Target, a DNA methyltransferase: MRVDIHNPGRKYRVIYADPAWKFGNRNTGGSMTSSAEAHYTVTSLEDMAALPVAQLADEHCLLVMWWVGSMPQEALDLCKAWGFRLVNMNGFVWRKLTKVNRIPVFGMGFATRAGSESALIGVRGKLGQLIKDKSVRAVIEAPVGRHSQKPHEFRKAIEKLCGDVQRIELFARESFPGWDCWGNQAPGEPANDNAEPLALAAGGEV

Starting minibinder, 82 residues: SAKEKFLPYYKKQDKKREKEGNKILAKFEKEMDKLEKNGGSEEEFRKVEFDTHQKLEKLAEAFMEVVNAKGEELKAEEEAAQ

In silico complex, binder last:
């Protein structure tokens, strides 16, 4: 169900996020403008940190948040700003494959060939209250789909990890059974197409 | 087999991606050198790194689109031939 995170109506034991990491502040240009020089929305760490994510969290809450290797400090800062204690910077690791033949992908990257993405795990309250299955593995091999959305396998892994609890996905592009969602591209439209309040440029990563 | 036809295609596309990625990284190095000469701030260096990462991600997306489409095409052809 699509949720207004400023008035959510419930609290969550799982918060799952794939922020659209942007570098810079309001000086990068193009926040909500449509000019040629400013043709994309600018989202700062400050804007994301100001989101009312802490009020979504139940007494015990697990944060799973994707991050990028070029912005590790920003990921730590956002985790803290949302009221979570970092537990594991590589709580989940996506090992990228091709679809049909499941060939390991080695992309281009700084210094080494790329081939994975990582999500941190943060905690509010007690980690032991959140974990129902201790056998869930951090490294998950899964194919790269269209638009390089994070694989659904991670939602299934989180469901197994934490059990049948209230869950929300932030910066969502789709809805999934058992997950509330919020994001610029989340389904459950307002009356006019894409008239959502600023979603802090929360597009998907590739 | 579909996989046997796929692997040479994949390798060819991977080589093309590597050549394009190396051009992007060479341009990155030139931009970093320019910032060093001009006394660039840490924030300016990180902006160049971030922008280069975005270009590499677009290259990865384009690569995945063509190799995944080929994989599905070859699978469909093999199934139709059964």

The site consisted mostly of target loops. Binder helix 1 lay along the target stretch from T98 to R113, while helix 2 touched that stretch and also reached target F23, E74 and V144. Every structure and binding outcome described here was computed, not measured.

Each design was made from the current lead, the best design so far, and its swaps were carried forward only where stated. Swapped residues always belong to the binder, and the residues they touch belong to the target.

## Design 1: N22→L + E49→Q + T52→H

N22 grazed target M108, E49 grazed F110, and T52 rested against F110. After these swaps, the binder was predicted to bind more loosely. L22 packed against M108 and H52 hydrogen-bonded to the G109 backbone, but binder E18 and L25 lost their packing, which may have outweighed the gains.

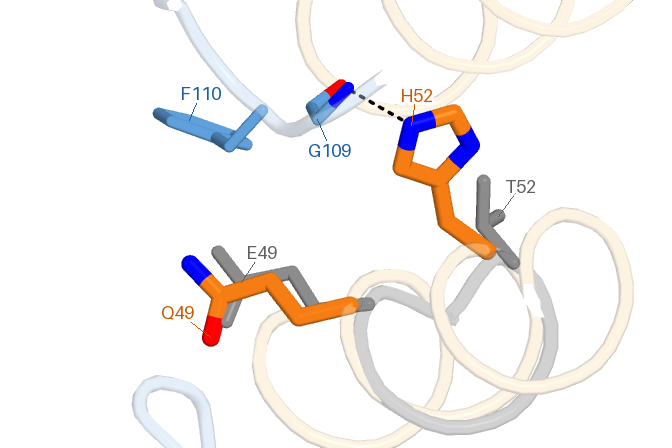
T52→H and E49→Q near target G109 and F110, with old side chains gray, new ones orange and target residues blue. Dashes in these pictures mark polar contacts in a single prediction; only those that persist from model to model count as bonds in the text.

## Design 2: N68→V

N68 leaned on target K99 and hydrogen-bonded to the backbones of K99 and V144. The variant was modelled as far looser than the current lead and could not be placed reliably on the target. Valine's side chain cannot form hydrogen bonds, so the swap probably removed an anchor.

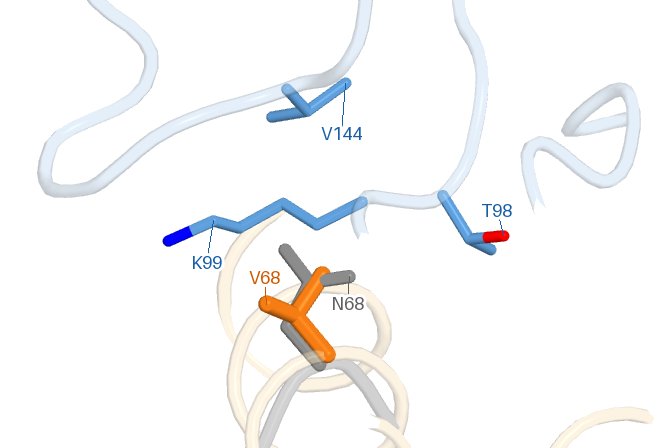
N68→V, overlaid on the earlier pose, near target T98, K99 and V144.

## Design 3: F6→Y + R17→S + F50→D

F6 touched target N101 and I103, R17 bonded to the F106 backbone, and F50 nestled among W21, K22, F23 and M71. Incorporating the swaps reduced predicted affinity. Y6 kept its partners, but S17 lost the bond, and D50 held only F23 plus a new bond to the G24 backbone. A carboxylate probably suited this largely hydrophobic patch poorly, though its effect was not isolated.

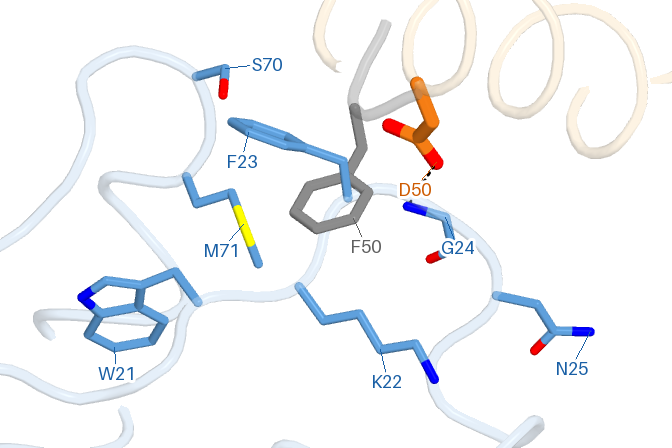
F50→D near target W21, K22, F23, G24 and M71.

## Design 4: R17→K + R46→V + F63→L

R17 bonded to target F106, and F63 brushed V105. R46 lay against F23, bonded to the S70 backbone and formed a salt bridge with E74. With these swaps, the computed verdict was impaired binding. K17 kept its bond, L63 had no steady partner, and V46 touched F23 and R26. Losing both polar links of R46 was a plausible cause.

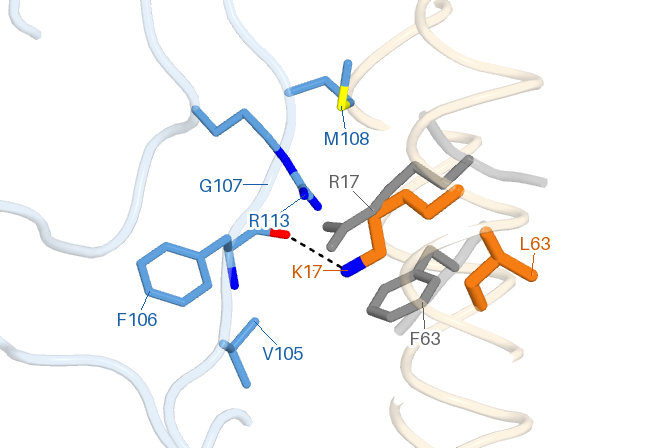
R17→K and F63→L near target V105, F106, M108 and R113.

## Design 5: F28→V + R46→N + N68→W

F28 touched target F110, R46 held F23, S70 and E74, and N68 bridged K99 and V144. After the swaps, predicted binding was far looser. No dependable pose emerged. Replacing N68 may have been enough, as in design 2, although the other swaps could have contributed.

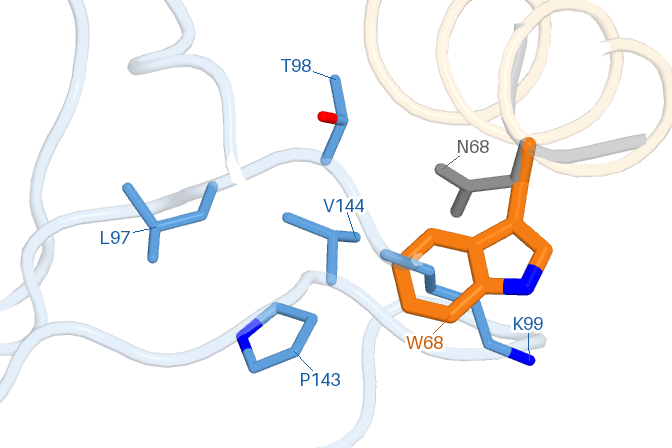
N68→W, overlaid on the earlier pose, near target T98, K99 and V144.

## Design 6: E18→I + K47→G + A60→F

E18 touched target M108, K47 touched F23, and A60 had no steady partner. This variant was modelled as tighter than the current lead and replaced it. F60 reached K96, V105, F106, G107 and V144, I18 met M108 and R113, and G47 made only glancing contact. The new ring probably filled unused space, though I18 may also have helped.

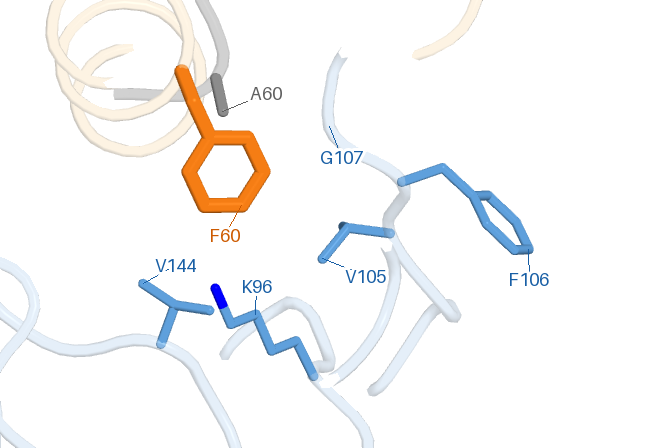
A60→F near target K96, V105, F106, G107 and V144.

## Design 7: M64→V

M64 lay against target T98, V105 and V144. Incorporating valine boosted predicted affinity, and the swap was kept. V64 touched only V144, and the pose shifted: binder L56 gained target G109 and binder F63 gained V105, while binder R17 lost its backbone bond. The shorter side chain may have let the helices settle better, but the contacts alone did not explain the gain.

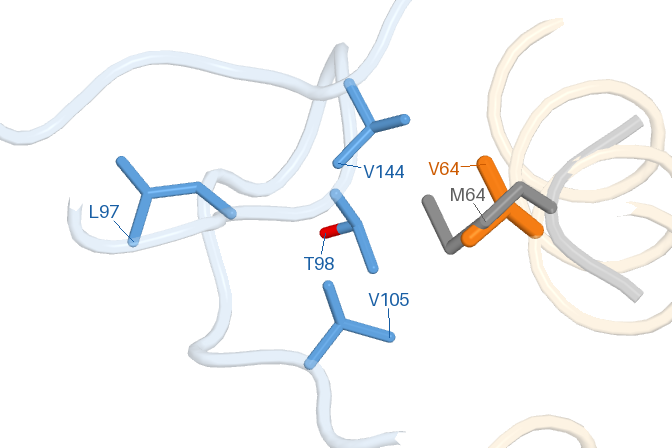
M64→V near target T98, V105 and V144.

## Design 8: R17→Q + F63→M + G71→A

R17 now only grazed target M108, F63 rested on V105, and G71 brushed V100 and N101. With these swaps, the computed verdict was improved binding, and all three were carried forward. Q17 restored the F106 backbone bond and packed against G107 and M108, A71 met V100, and M63 made little contact. Glutamine may have helped by supplying the bond without a positive charge near target R113, and alanine generally steadies a helix better than glycine.

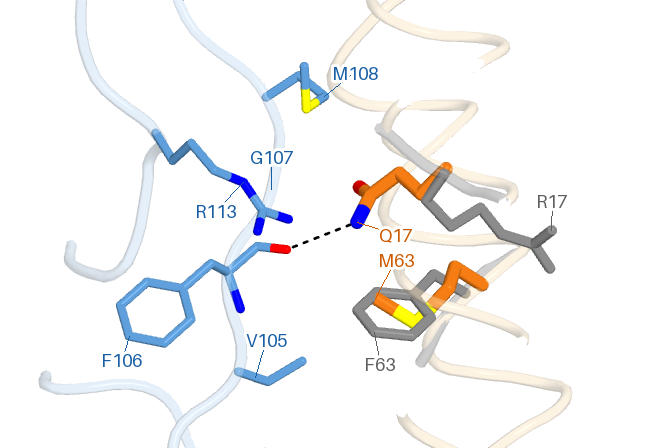
R17→Q and F63→M near target V105, F106, G107, M108 and R113.

## Design 9: R46→Y + T52→Y + E61→S

R46 held target F23, S70 and E74, T52 touched F110, and E61 hydrogen-bonded to S148. After the swaps, the binder was expected to bind more loosely. Y52 kept F110 and Y46 kept F23 and S70, but the E74 salt bridge and S148 bond disappeared. Either loss could have mattered.

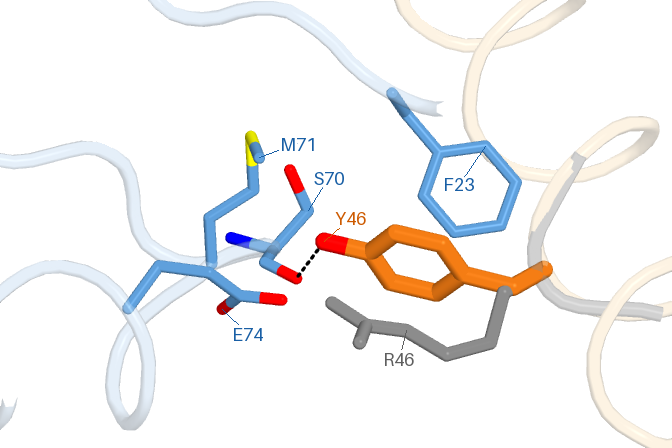
R46→Y near target F23, S70, M71 and E74.

## Design 10: K3→L + K58→F + A71→L

K3 touched target N101, K58 skimmed T28, and A71 sat against V100. The variant was modelled as far looser than the current lead. L71 reached V100 and N101, L3 nearly left N101, and F58 found no steady partner. Binder F6, Y10 and E72 also lost contacts, suggesting that the larger L71 crowded this loop.

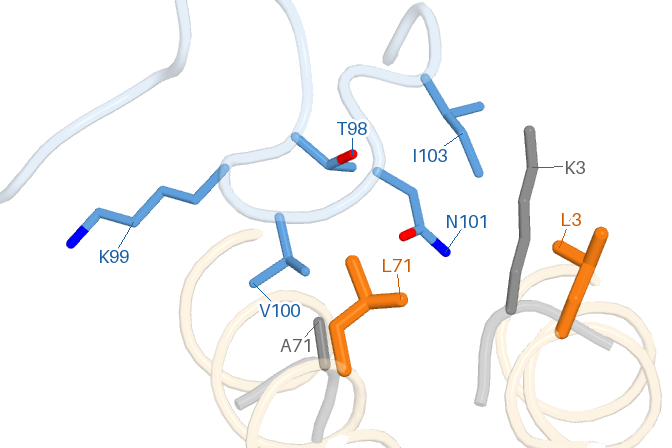
A71→L and K3→L near target T98, V100, N101 and I103.

## Design 11: D51→N + L56→M + E61→D

D51 formed a salt bridge with target R26, L56 covered M108 and G109, and E61 bonded to S148. Incorporating the swaps left predicted affinity about the same. N51 lost the bridge, M56 added F110, D61 kept its bond, and binder I18 slipped off M108. These changes may have been minor or have offset each other.

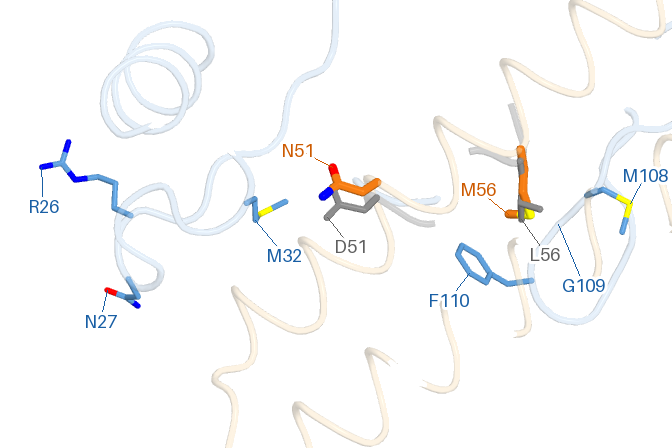
L56→M and D51→N near target R26, M108, G109 and F110.

## Design 12: F6→L + F60→Y + E61→D

F6 touched target N101 and I103, F60 occupied the pocket around V105 and V144, and E61 bonded to S148. With these swaps, the computed verdict was greatly impaired binding. L6 lost I103, and Y60 lost V144 despite gaining a bond to the V105 backbone. D61 kept its bond, making the two phenylalanine replacements the likelier causes.

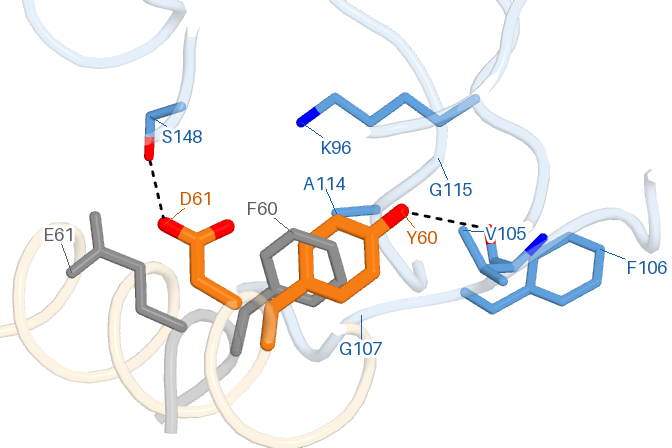
F60→Y and E61→D near target K96, V105, F106, G107 and S148.

## Design 13: E43→D + R46→Q + F60→I

E43 brushed target F23, R46 held F23, S70 and E74, and F60 filled its pocket. After the swaps, predicted binding was far looser. D43 changed little, Q46 lost S70 and traded the salt bridge for a hydrogen bond, and I60 reached only G107. An underfilled pocket and weaker polar links probably both contributed.

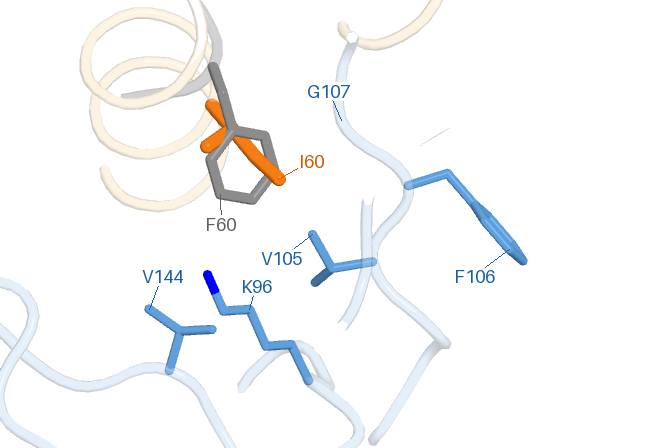
F60→I near target K96, V105, F106, G107 and V144.

## Design 14: L56→F

L56 covered target M108 and G109. The variant was modelled as on par with the current lead. F56 added F110 while binder L25 lost it, so the ring may simply have exchanged one hydrophobic contact for another.

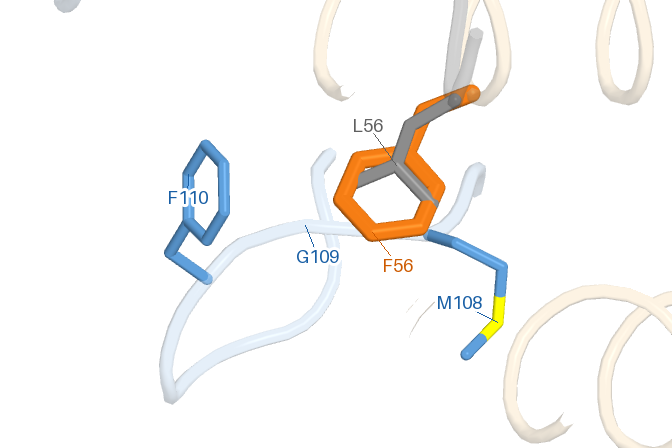
L56→F near target M108, G109 and F110.

## Design 15: K3→Y + F6→L + T52→A

K3 touched target N101, F6 touched N101 and I103, and T52 touched F110. Incorporating the swaps reduced predicted affinity. Y3 added I103 and A52 kept F110, but L6 lost I103 and binder Y10 lost T98. Both losses echoed design 12, suggesting that a ring at position 6 helped seat helix 1.

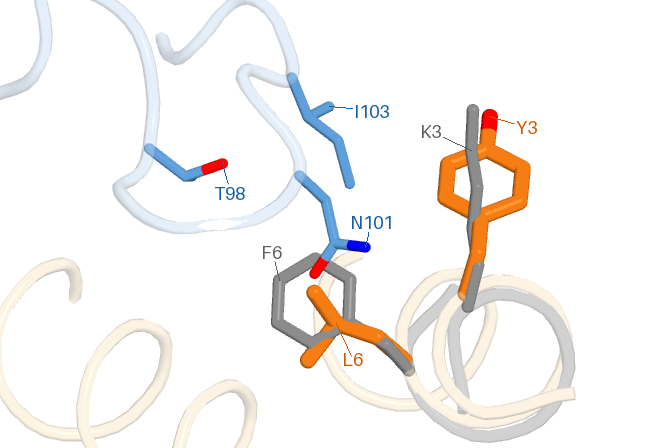
F6→L and K3→Y near target T98, N101 and I103.

## Design 16: K3→H + Y10→E + R46→M

K3 touched target N101, and R46 held F23, S70 and E74. Y10 lay across T98, I103 and V105 and bonded to the P104 backbone. With these swaps, the computed verdict was severely impaired binding. H3 bonded to N101, but E10 retained only I103 and M46 only F23. Stripping two well-connected positions probably explained the drop.

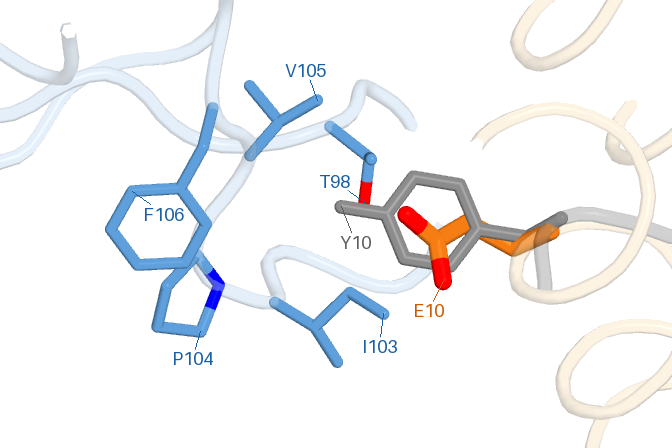
Y10→E near target T98, I103, P104 and V105.

## Design 17: E61→D

E61 hydrogen-bonded to target S148. After this swap, the binder was expected to bind about as before. D61 made the same bond, so either acid apparently had enough reach.

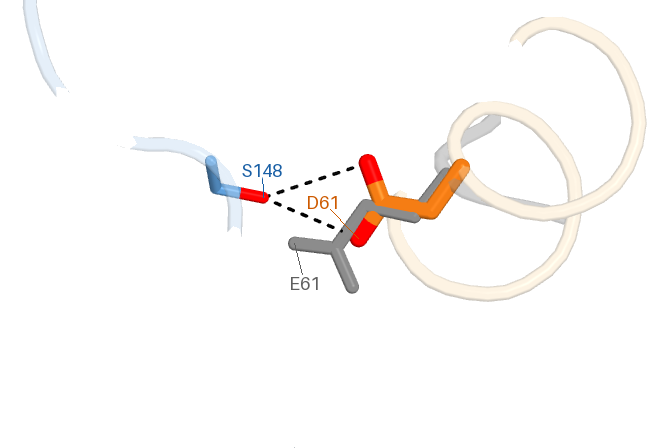
E61→D near target S148.

## Design 18: F60→Y

F60 contacted target K96, V105, F106, G107 and V144. The variant was modelled as looser than the current lead. Y60 lost K96 and V144, suggesting that the pocket accommodated the added hydroxyl poorly. The larger drop in design 12 hinted that F6→L had carried its own cost.

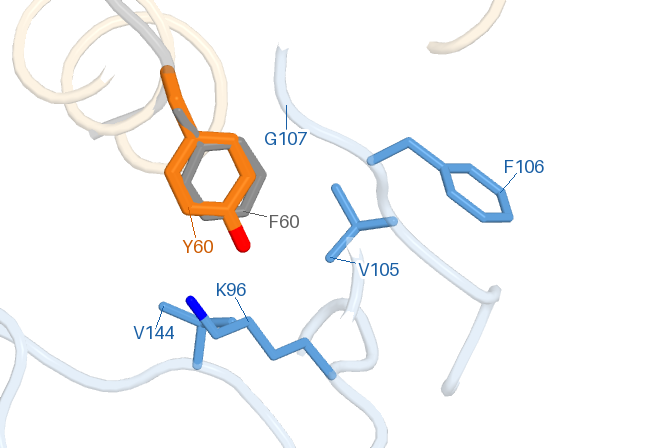
F60→Y near target K96, V105, F106, G107 and V144.

## What this target wants

Design 8 was the best overall, with far better predicted binding than the start and a confidently modelled interface. It carried R17→Q + E18→I + K47→G + A60→F + F63→M + M64→V + G71→A.

Final sequence: SAKEKFLPYYKKQDKKQIKEGNKILAKFEKEMDKLEKNGGSEEEFRGVEFDTHQKLEKLFEAMVEVVNAKAEELKAEEEAAQ

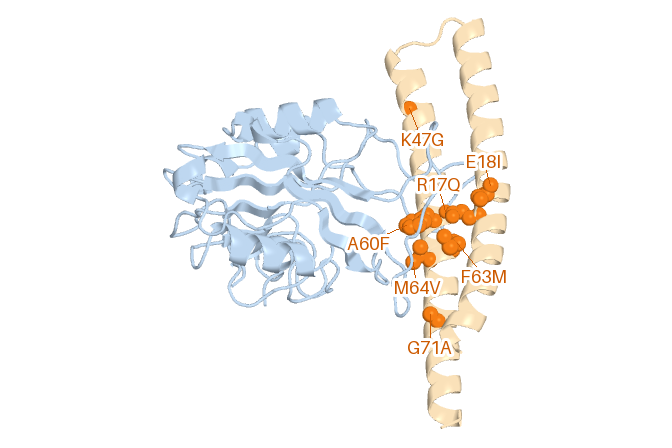
The final complex, with the target pale blue, the binder pale orange and side chains that differ from the start as orange spheres.

Single swaps gave the clearest lessons. The predictions favored asparagine at binder position 68 to bond with the target's K99 and V144 backbones, phenylalanine at 60 to fill the pocket beside V105, and compact valine over methionine at 64.

Combined swaps gave more tentative support to aromatic rings at binder positions 6 and 10 along target I103, and at 50 beside target F23. They also favored arginine at 46 to pair with target E74, neutral glutamine at 17 near target R113, and a small residue at 71. Position 56 tolerated other large hydrophobic side chains, and 61 accepted either acid.

The predictions argued against removing the amide at 68, adding a hydroxyl or losing the ring at 60, and putting acids in place of the rings at 10 or 50. They tended to favor filling open space while preserving the existing polar anchors.